Edits to a minibinder against small ribosomal subunit protein bS6

The target was small ribosomal subunit protein bS6 from the PVC group.

Target sequence: MRRYEAMVIFPGEMDTEQLNAAVEAVRKEVEAAGGTVDNVTRMGKRTFARILQSPRKLAEGYYVLYELRLDPAKVDALRGRLALRDEVYRVQIVRIEEREQAAGSVRSKDEPGEAVGAEADKR

Starting binder sequence: SEEEEESEEERLLRAIMLKFRLEIMKKKGEKITRKVIRRLAKAVGLDGNEEVLQEFMDEFADDDEQ

Here is the predicted structure of the unmutated complex.
């Protein structure tokens, strides 16, 4: 099991019920792949047309960050399954380095105060 | 080619993830220095793009030491 951060982009046209269902569906896909979701942070509706001076524009969308633990061998399969979902516009998964975990607290503290618990995590 | 397009999009998505990490740190009141930004960028594979690094330092760095 390694730690990953997944950013999932959902269409900006979604209403609240659709978004809530989509966010939960992604959590269930992580769990179906044998992973665990430690934290979910919603960054809101965003547009990033200018960053990096990229000619490719990312559409306006809802950006959600997941902290998860997953077998590295399952990461590509999870990414593929998420990318095939109708409500997922983009998904990007990056491995979290152990040193970053020790150096700071990368928890969401504002709205979603529900820590998923570090049940299997040893500090 | 198609591989190059994917690499470019992946780089953009990683930059957005770094931006979000910095926003979270700023909301928590953590001090963000140029050294911290460079360290975090290296963790997500962006340390080779000085233009992006400079943009993040200009926006987020609290350290104004010359």
């Amino acid at each position: 099991m390694r730690r990953y951060e997944a950013m999932v982009i959902f269409p900006g046209e979604m209403d609240t019920e659709q978004l809530n269902a989509a966010v939960e569906a992604v959590r269930k896909e992580v769990e179906a792949a044998g992973g665990t979701v430690d934290n979910v942070t919603r960054m809101g509706k965003r547009t990033f047309a200018r960053i990096l001076q990229s000619p490719r524009k990312l559409a306006e969308g809802y950006y959600v960050l997941y902290e998860l633990r997953l077998d590295p061998a399952k990461v590509d399969a999870l990414r593929g399954r998420l990318a095939l979902r109708d409500e997922v516009y983009r998904v990007q998964i990056v491995r979290i380095e152990e040193r970053e975990q020790a150096a700071g607290s990368v928890r969401s503290k504002d709205e979603p105060g529900e820590a998923v618990g570090a049940e299997a995590d040893k500090r | 080619s198609e591989e190059e397009e994917e690499s470019e999009e992946e780089r953009l998505l990683r930059a957005i993830m770094l931006k979000f990490r910095l926003e979270i740190m700023k909301k928590k009141g953590e001090k963000i220095t140029r050294k911290v930004i460079r360290r975090l960028a290296k963790a997500v594979g962006l340390d080779g793009n000085e233009e992006v690094l400079q943009e993040f330092m200009d926006e987020f760095a609290d350290d104004d030491e010359q």

All structures and binding changes described here were computed predictions, and none was measured.

Step 1. Against the target, L12Q/L13I/K28Q/R39Y made for a far worse predicted binder than the starting design. Binder L12 had rested on target I51 and L52, and L13 on target M7 and Q92, both from the first helix. K28 and R39 had made little or no contact. The variant could not be placed reliably. A polar amide at 12 and a β-branched side chain at 13 may have spoiled the hydrophobic fit, and the starting design remained the running best.

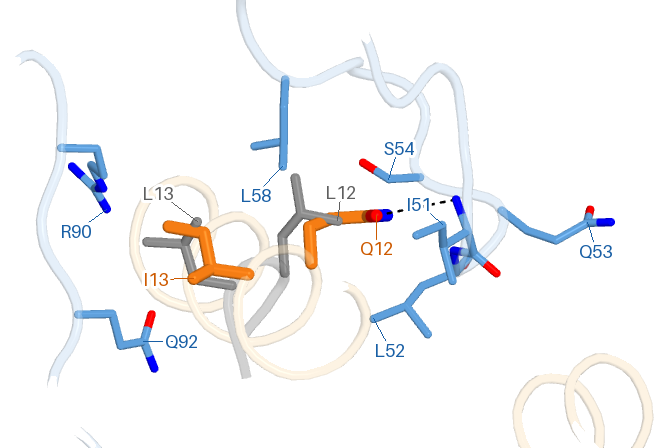
L12Q and L13I near target I51, L52, R90 and Q92, with old side chains gray, new ones orange and target residues blue. Dashes in these pictures mark polar contacts in a single prediction; the text counts only contacts that most of the models share.

Step 2. Consider E9D/L12M/F20Y/E55I, which was predicted to worsen binding greatly. Binder E9 had formed a salt bridge with target R90, while F20 had sat among target M7, M43, R46, F48, Y63 and L65. No dependable pose emerged. Aspartate has a shorter reach than glutamate, and tyrosine would bring a hydroxyl into a largely nonpolar pocket. Either could have mattered, but neither was separated from the accompanying edits.

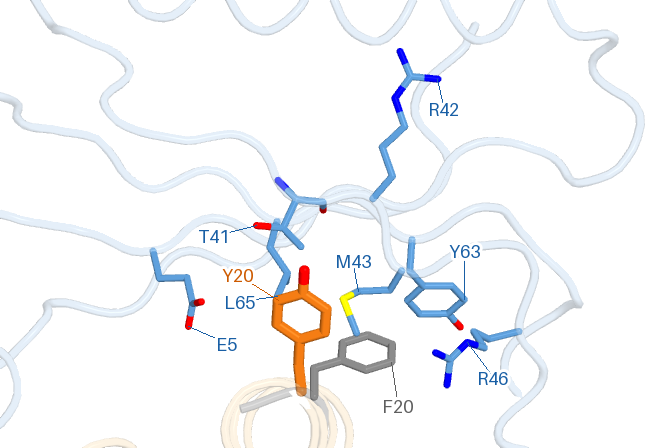
F20Y, laid onto the earlier design's pose, beside target M43, R46, Y63 and L65.

Step 3. E23R/E30Q: a worse binder, by prediction. The salt bridge between binder E23 and target R46 gave way to two positive charges close together, while loop position 30 stayed clear of the target. Repulsion was the likely cost. New packing of binder L12 on target S54 and binder M17 on target A6 evidently did not offset it.

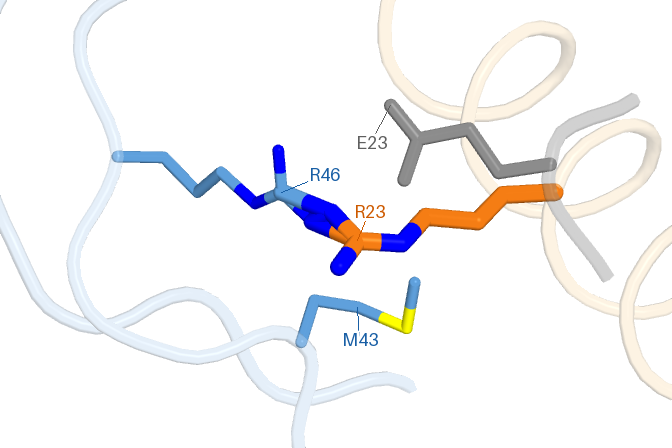
E23R beside target M43 and R46.

Step 4. Carrying E6Y/K42R/E55L/D64G, the binder was improved in predicted binding relative to the running best. None of these positions held a steady contact with the target before or after, although binder R14 gained packing on target V94. Direct contacts therefore explained little. Removing acidic side chains, or placing leucine in the third helix, may have acted through the binder's overall charge or fold. All four edits were carried forward in the new running best.

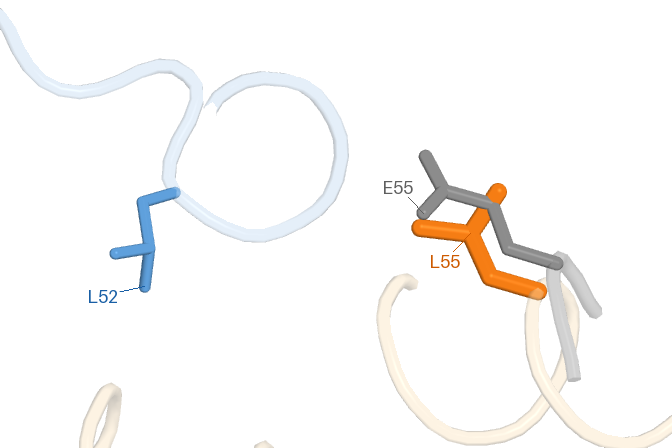
E55L with target L52.

Step 5. Taken as a set, E10H/R14Q/E23W/G45Y appeared in the prediction to disfavor binding strongly. Binder R14 had lain against target Q92 and V94, E10 had grazed Q92, and E23 had paired with target R46. The variant's position on the target was uncertain. Tryptophan could not preserve the salt bridge, and glutamine offered less length for packing than arginine. Replacing G45, which had no steady target contact, may also have strained a binder loop.

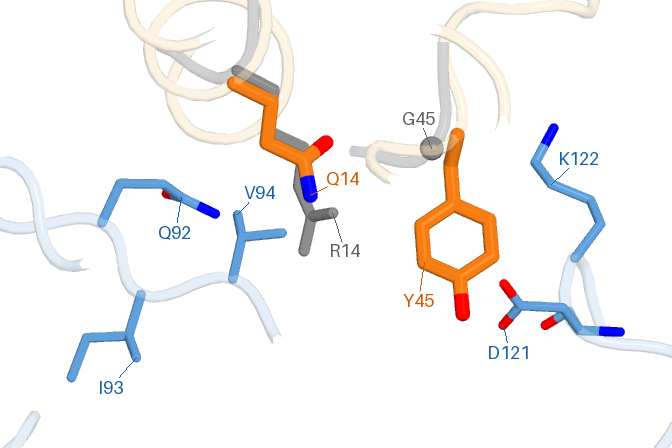
G45Y and R14Q, laid onto the earlier design's pose, with target Q92, V94, D121 and K122.

Step 6. For predicted binding to the target, A43V/F56M was highly beneficial. Binder A43, in the second helix, had brushed target V94 and R95, and valine extended that light touch to I96. Position 56, in the third helix, made no steady contact with either side chain. The pose shifted, leaving binder A15, V52 and L55 against target L52 and binder L12 only skimming target I51. So small a change at the edited sites hardly explained the gain, which may have come from reseating the helices. Both edits joined the running best.

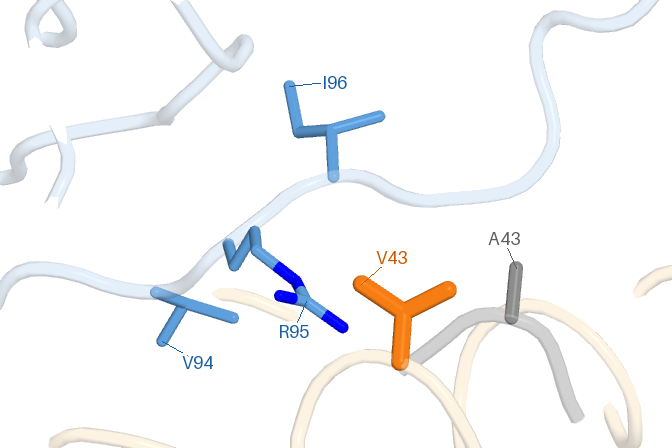
A43V beside target V94, R95 and I96.

Step 7. Against the target, E8H/E10K/I16H/R21K was expected to make a much poorer binder. Binder I16 had nestled against target M7, F48 and Y63, and R21 had formed a salt bridge with target E5. The two glutamates had made little or no contact. No reliable arrangement was found for the complex. A polar imidazole plausibly suited the hydrophobic site at 16 poorly, while lysine at 21 kept the charge but lost arginine's broad hydrogen-bonding group.

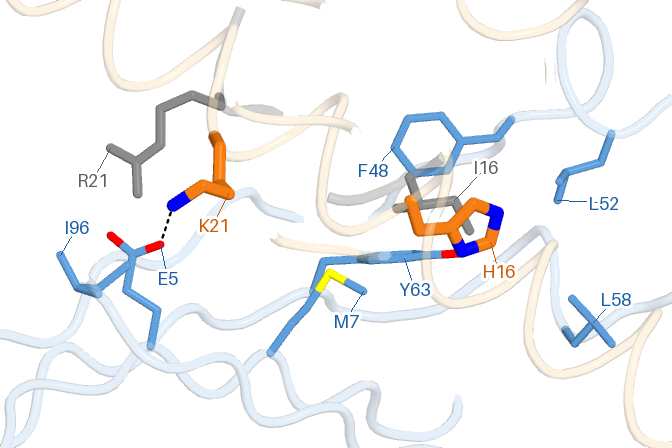
I16H and R21K with target E5, M7, F48 and Y63.

Step 8. Consider E8N/E23Q, which sharply worsened predicted binding. Binder Q23 only grazed target M43 and R46, where glutamate had made a salt bridge, and N8 picked up a faint contact with target R56. Glutamine is close to glutamate in size and shape, so the result suggested that the negative charge itself mattered at 23, although E8N may have contributed.

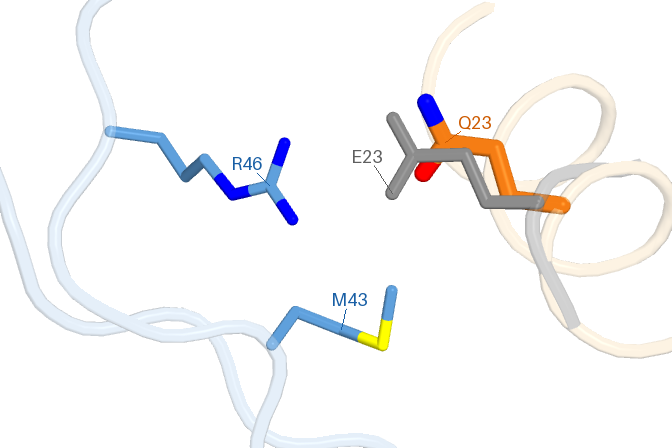
E23Q near target M43 and R46.

Step 9. F20A/N49D: a far worse binder in the model. The variant had no trustworthy pose. Binder N49 had occupied a loop with no steady target contact, whereas F20 had filled the pocket formed by target M7, M43, R46, F48, Y63 and L65. Cutting the ring back to a methyl group would leave that pocket largely empty, making F20A the more probable cause.

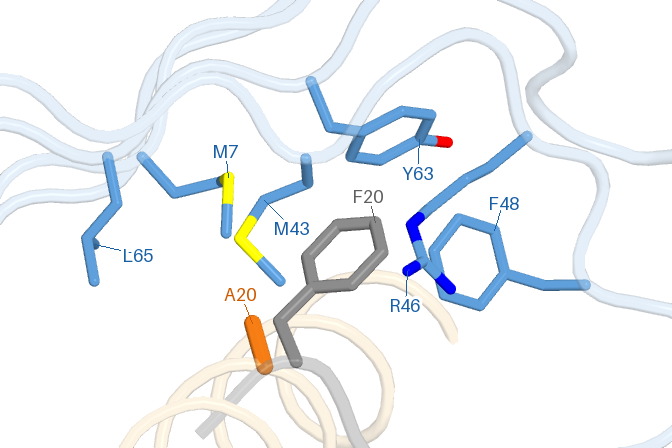
F20A among target M7, M43, R46, F48, Y63 and L65.

Step 10. With I16F/V52F, the binder was severely impaired in predicted binding compared with the running best. Binder F16 still touched target M7 and Y63 but lost F48, and binder F52 gave up the contact valine had made with target L52. The pose moved, and binder K19 and F20 also came away from target F48, though M17 gained target A6. Hydrophobicity alone seemed insufficient, with the larger rings perhaps prying the binder off the target loop that carries F48 and L52.

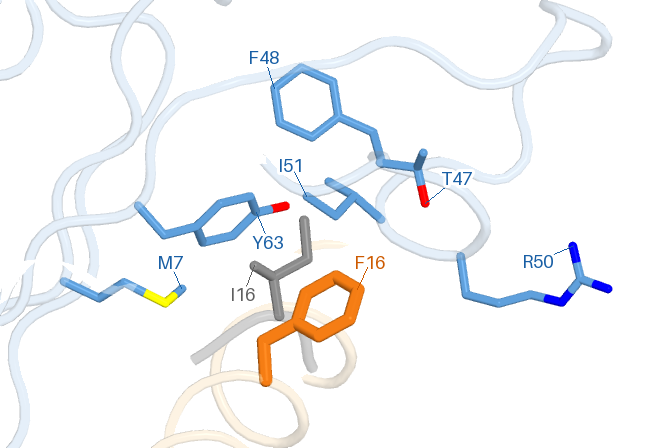
I16F with target M7, F48, I51 and Y63.

Step 11. Taken together, E9D/L12I/F20Q/K35R appeared to count heavily against computed binding. The model could not settle on a placement. Binder L12 and K35 had offered little or no contact, but E9 had both packed against and paired with target R90. Shortening that acid while putting a polar amide into the F20 pocket probably disturbed both ends of the binding helix.

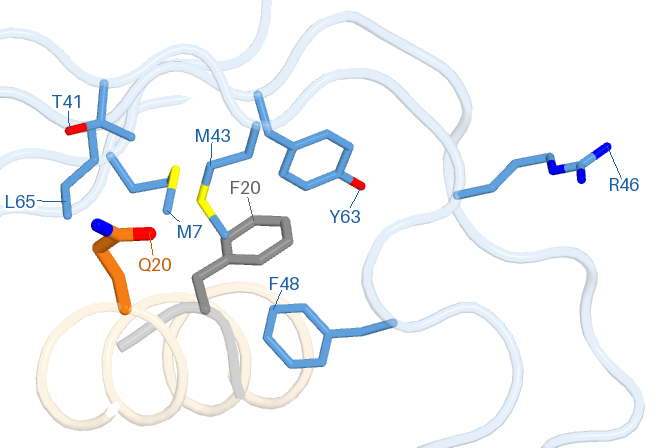
F20Q among target M7, M43, F48, Y63 and L65.

Step 12. For binding to the target, E9D/L12I/R21Q/E23Y was predicted to be very detrimental. Here too the pose was unresolved. Besides altering the light contact of binder L12 with target I51, the edits changed the binder's side of the salt bridges to target R90, E5 and R46. With F20 retained, the loss suggested that the hydrophobic center needed support from the charged residues around it.

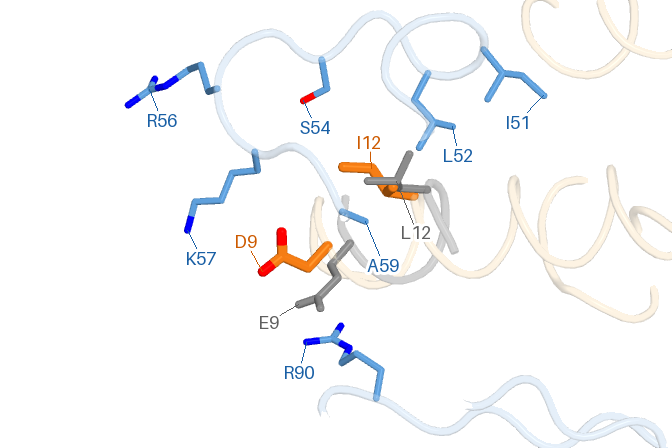
L12I and E9D with target I51, L52 and R90.

Step 13. Against the target, E8L/A15P/K35M/L55R yielded a much weaker modelled binder. Binder P15 packed on target I51 as well as L52, but R55 lost leucine's hold on target L52 and only brushed I51. Binder M35 grazed target E119, and position 8 remained out of contact. As the pose shifted, binder E9 lost its packing on target R90, and R14 its packing on Q92. Proline lacks the backbone NH that a helix needs and may have distorted the first helix, while arginine was probably a poor partner for the nonpolar loop residues.

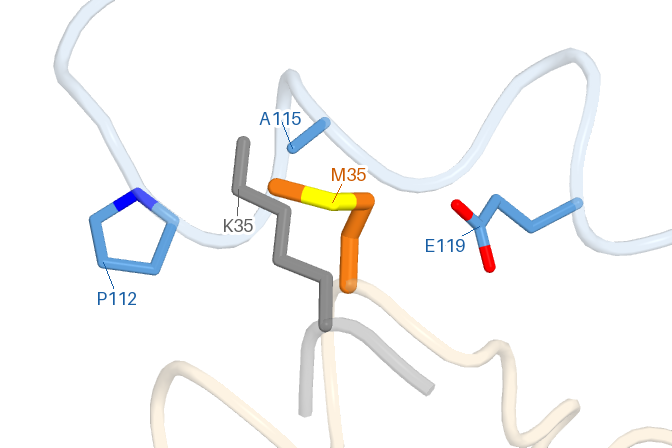
K35M with target P112, A115 and E119.

Step 14. Consider K19M/G48R, which left predicted binding about where it was. Binder K19 had lain on target F48 and I51. Methionine kept only F48 in a shifted pose, and binder loop position 48 made no steady contact before or after. Lysine had probably contributed through its hydrocarbon stem, which methionine could partly imitate. The edits were not kept.

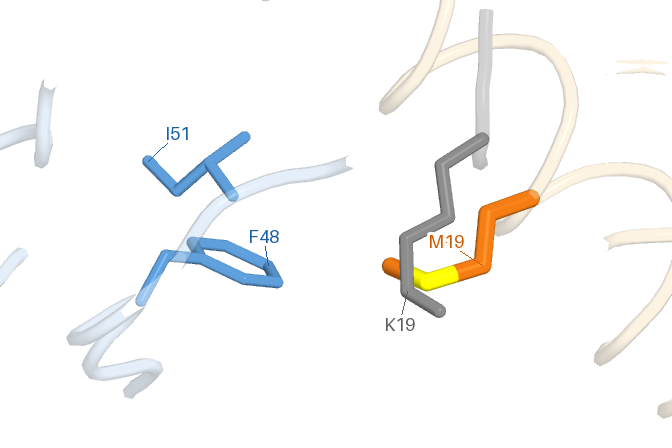
K19M beside target F48 and I51.

Step 15. L12I/R14K/V43Y/E51K: a decline in expected binding. Binder I12 packed on target I51 and L52, K14 retained target Q92, and binder position 51 stayed out of contact. Binder Y43 rested on target E97 in place of valine's light touches on V94, R95 and I96. The bulky ring may have driven the accompanying change in pose, but the contacts did not clearly explain the loss.

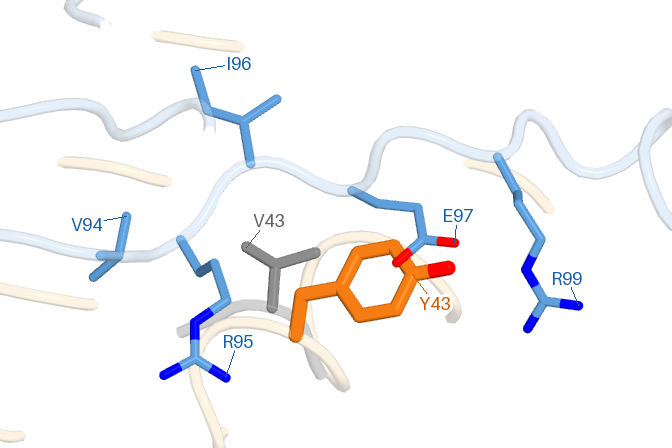
V43Y near target V94, R95, I96 and E97.

Step 16. Carrying R14N/L55K, the binder fell far below the running best in predicted binding. Binder R14 had packed on target Q92 and L55 on target L52, and the variant could not be positioned with confidence. Asparagine may have been too short to reach Q92. Lysine, like the earlier arginine at 55, put a charge where leucine had met a hydrophobic partner.

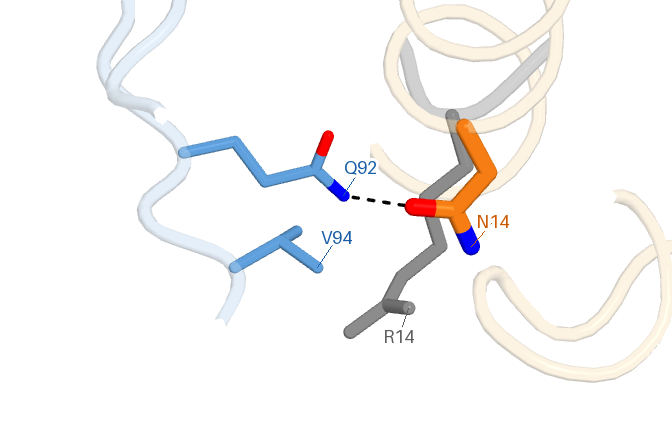
R14N with target Q92 and V94.

Step 17. Taken as a pair, E9Q/R21I appeared strongly unfavorable to modelled binding. Binder Q9 made a hydrogen bond to target R90 in place of the salt bridge, and I21 packed on target E5 and R99 without an ionic pairing. In the altered pose, binder V43 settled onto target I96 while R14 left Q92. Neutral contacts apparently could not replace the charge pairs, though the cost of each edit remained unknown.

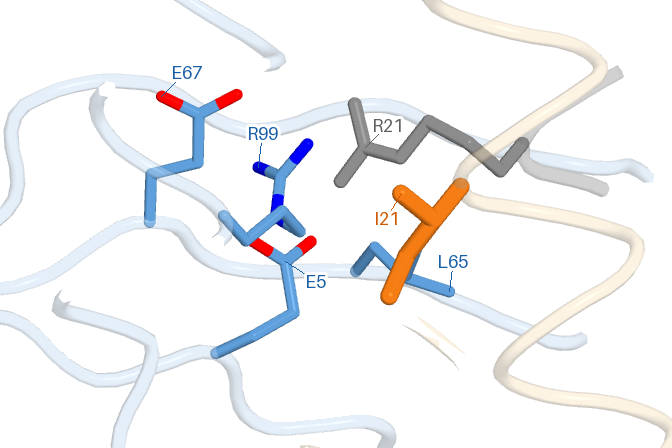
R21I with target E5, L65, E67 and R99.

Step 18. For predicted binding, E8A/R11E/L12F/F20M was deeply detrimental. Binder M20 kept target M43, Y63 and L65 but lost M7, R46 and F48, suggesting that a flexible chain could not fill the pocket as the ring had. Binder F12 reached target F48 and L52, E11 skimmed L52, and position 8 had no steady contact. The pose also moved, costing binder E9 its packing on target R90.

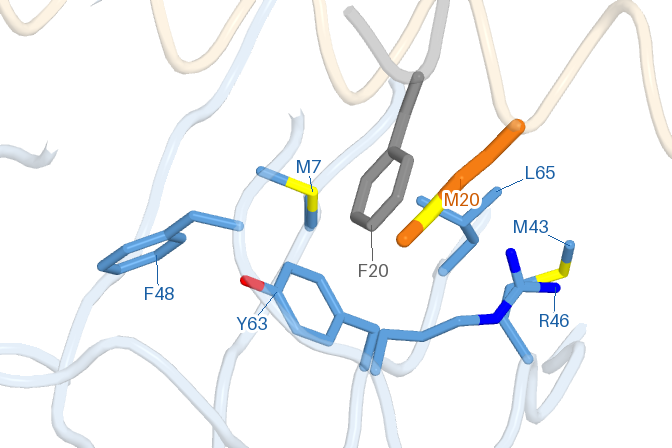
F20M among target M7, M43, R46, F48, Y63 and L65.

The best design overall came from step 6 and carried E6Y/K42R/A43V/E55L/F56M/D64G. It was predicted to bind far better than the starting design, with a confidently modelled interface.

Final binder sequence: SEEEEYSEEERLLRAIMLKFRLEIMKKKGEKITRKVIRRLARVVGLDGNEEVLQLMMDEFADDGEQ

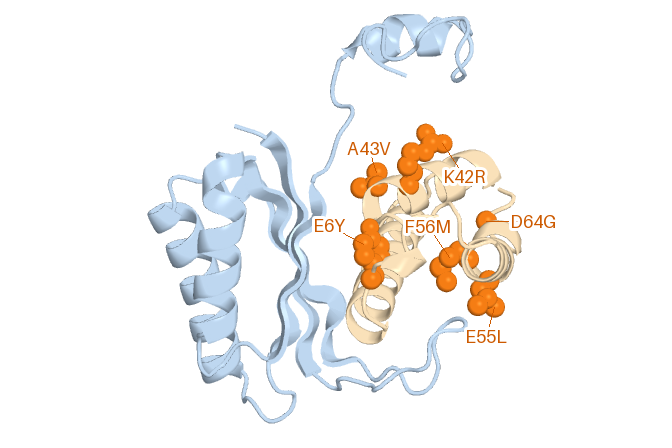
The final complex, with the target pale blue, the binder pale orange and side chains that differ from the start as orange spheres.

The predictions favored a first helix with a hydrophobic face fitted to the target's strands and the loop beside them. At its center was binder F20, in the pocket of target M7, M43, R46, F48, Y63 and L65. Beside it, binder I16 supplied a compact aliphatic side chain against target M7, F48 and Y63. Binder L13 and M17 covered target M7 and Q92, with M17 also reaching V94, and binder I24 covered target M43.

Around that face, the predictions favored complementary charges with long reach: binder E9 for target R90, R21 for E5, and E23 for R46. Binder R14 packed on target Q92, while position 19 accepted lysine or methionine against target F48. Nonpolar binder A15, V52 and L55 met target L52. The modelled gains came from edits outside the main binding helix, including V43 with M56.

Since edits always came in groups, the cautions rested on inference. The predictions argued against replacing F20, putting polar or bulkier residues at 16, placing proline in the first helix, putting a positive charge at 55, and shortening, neutralizing or reversing the binder's salt-bridging side chains.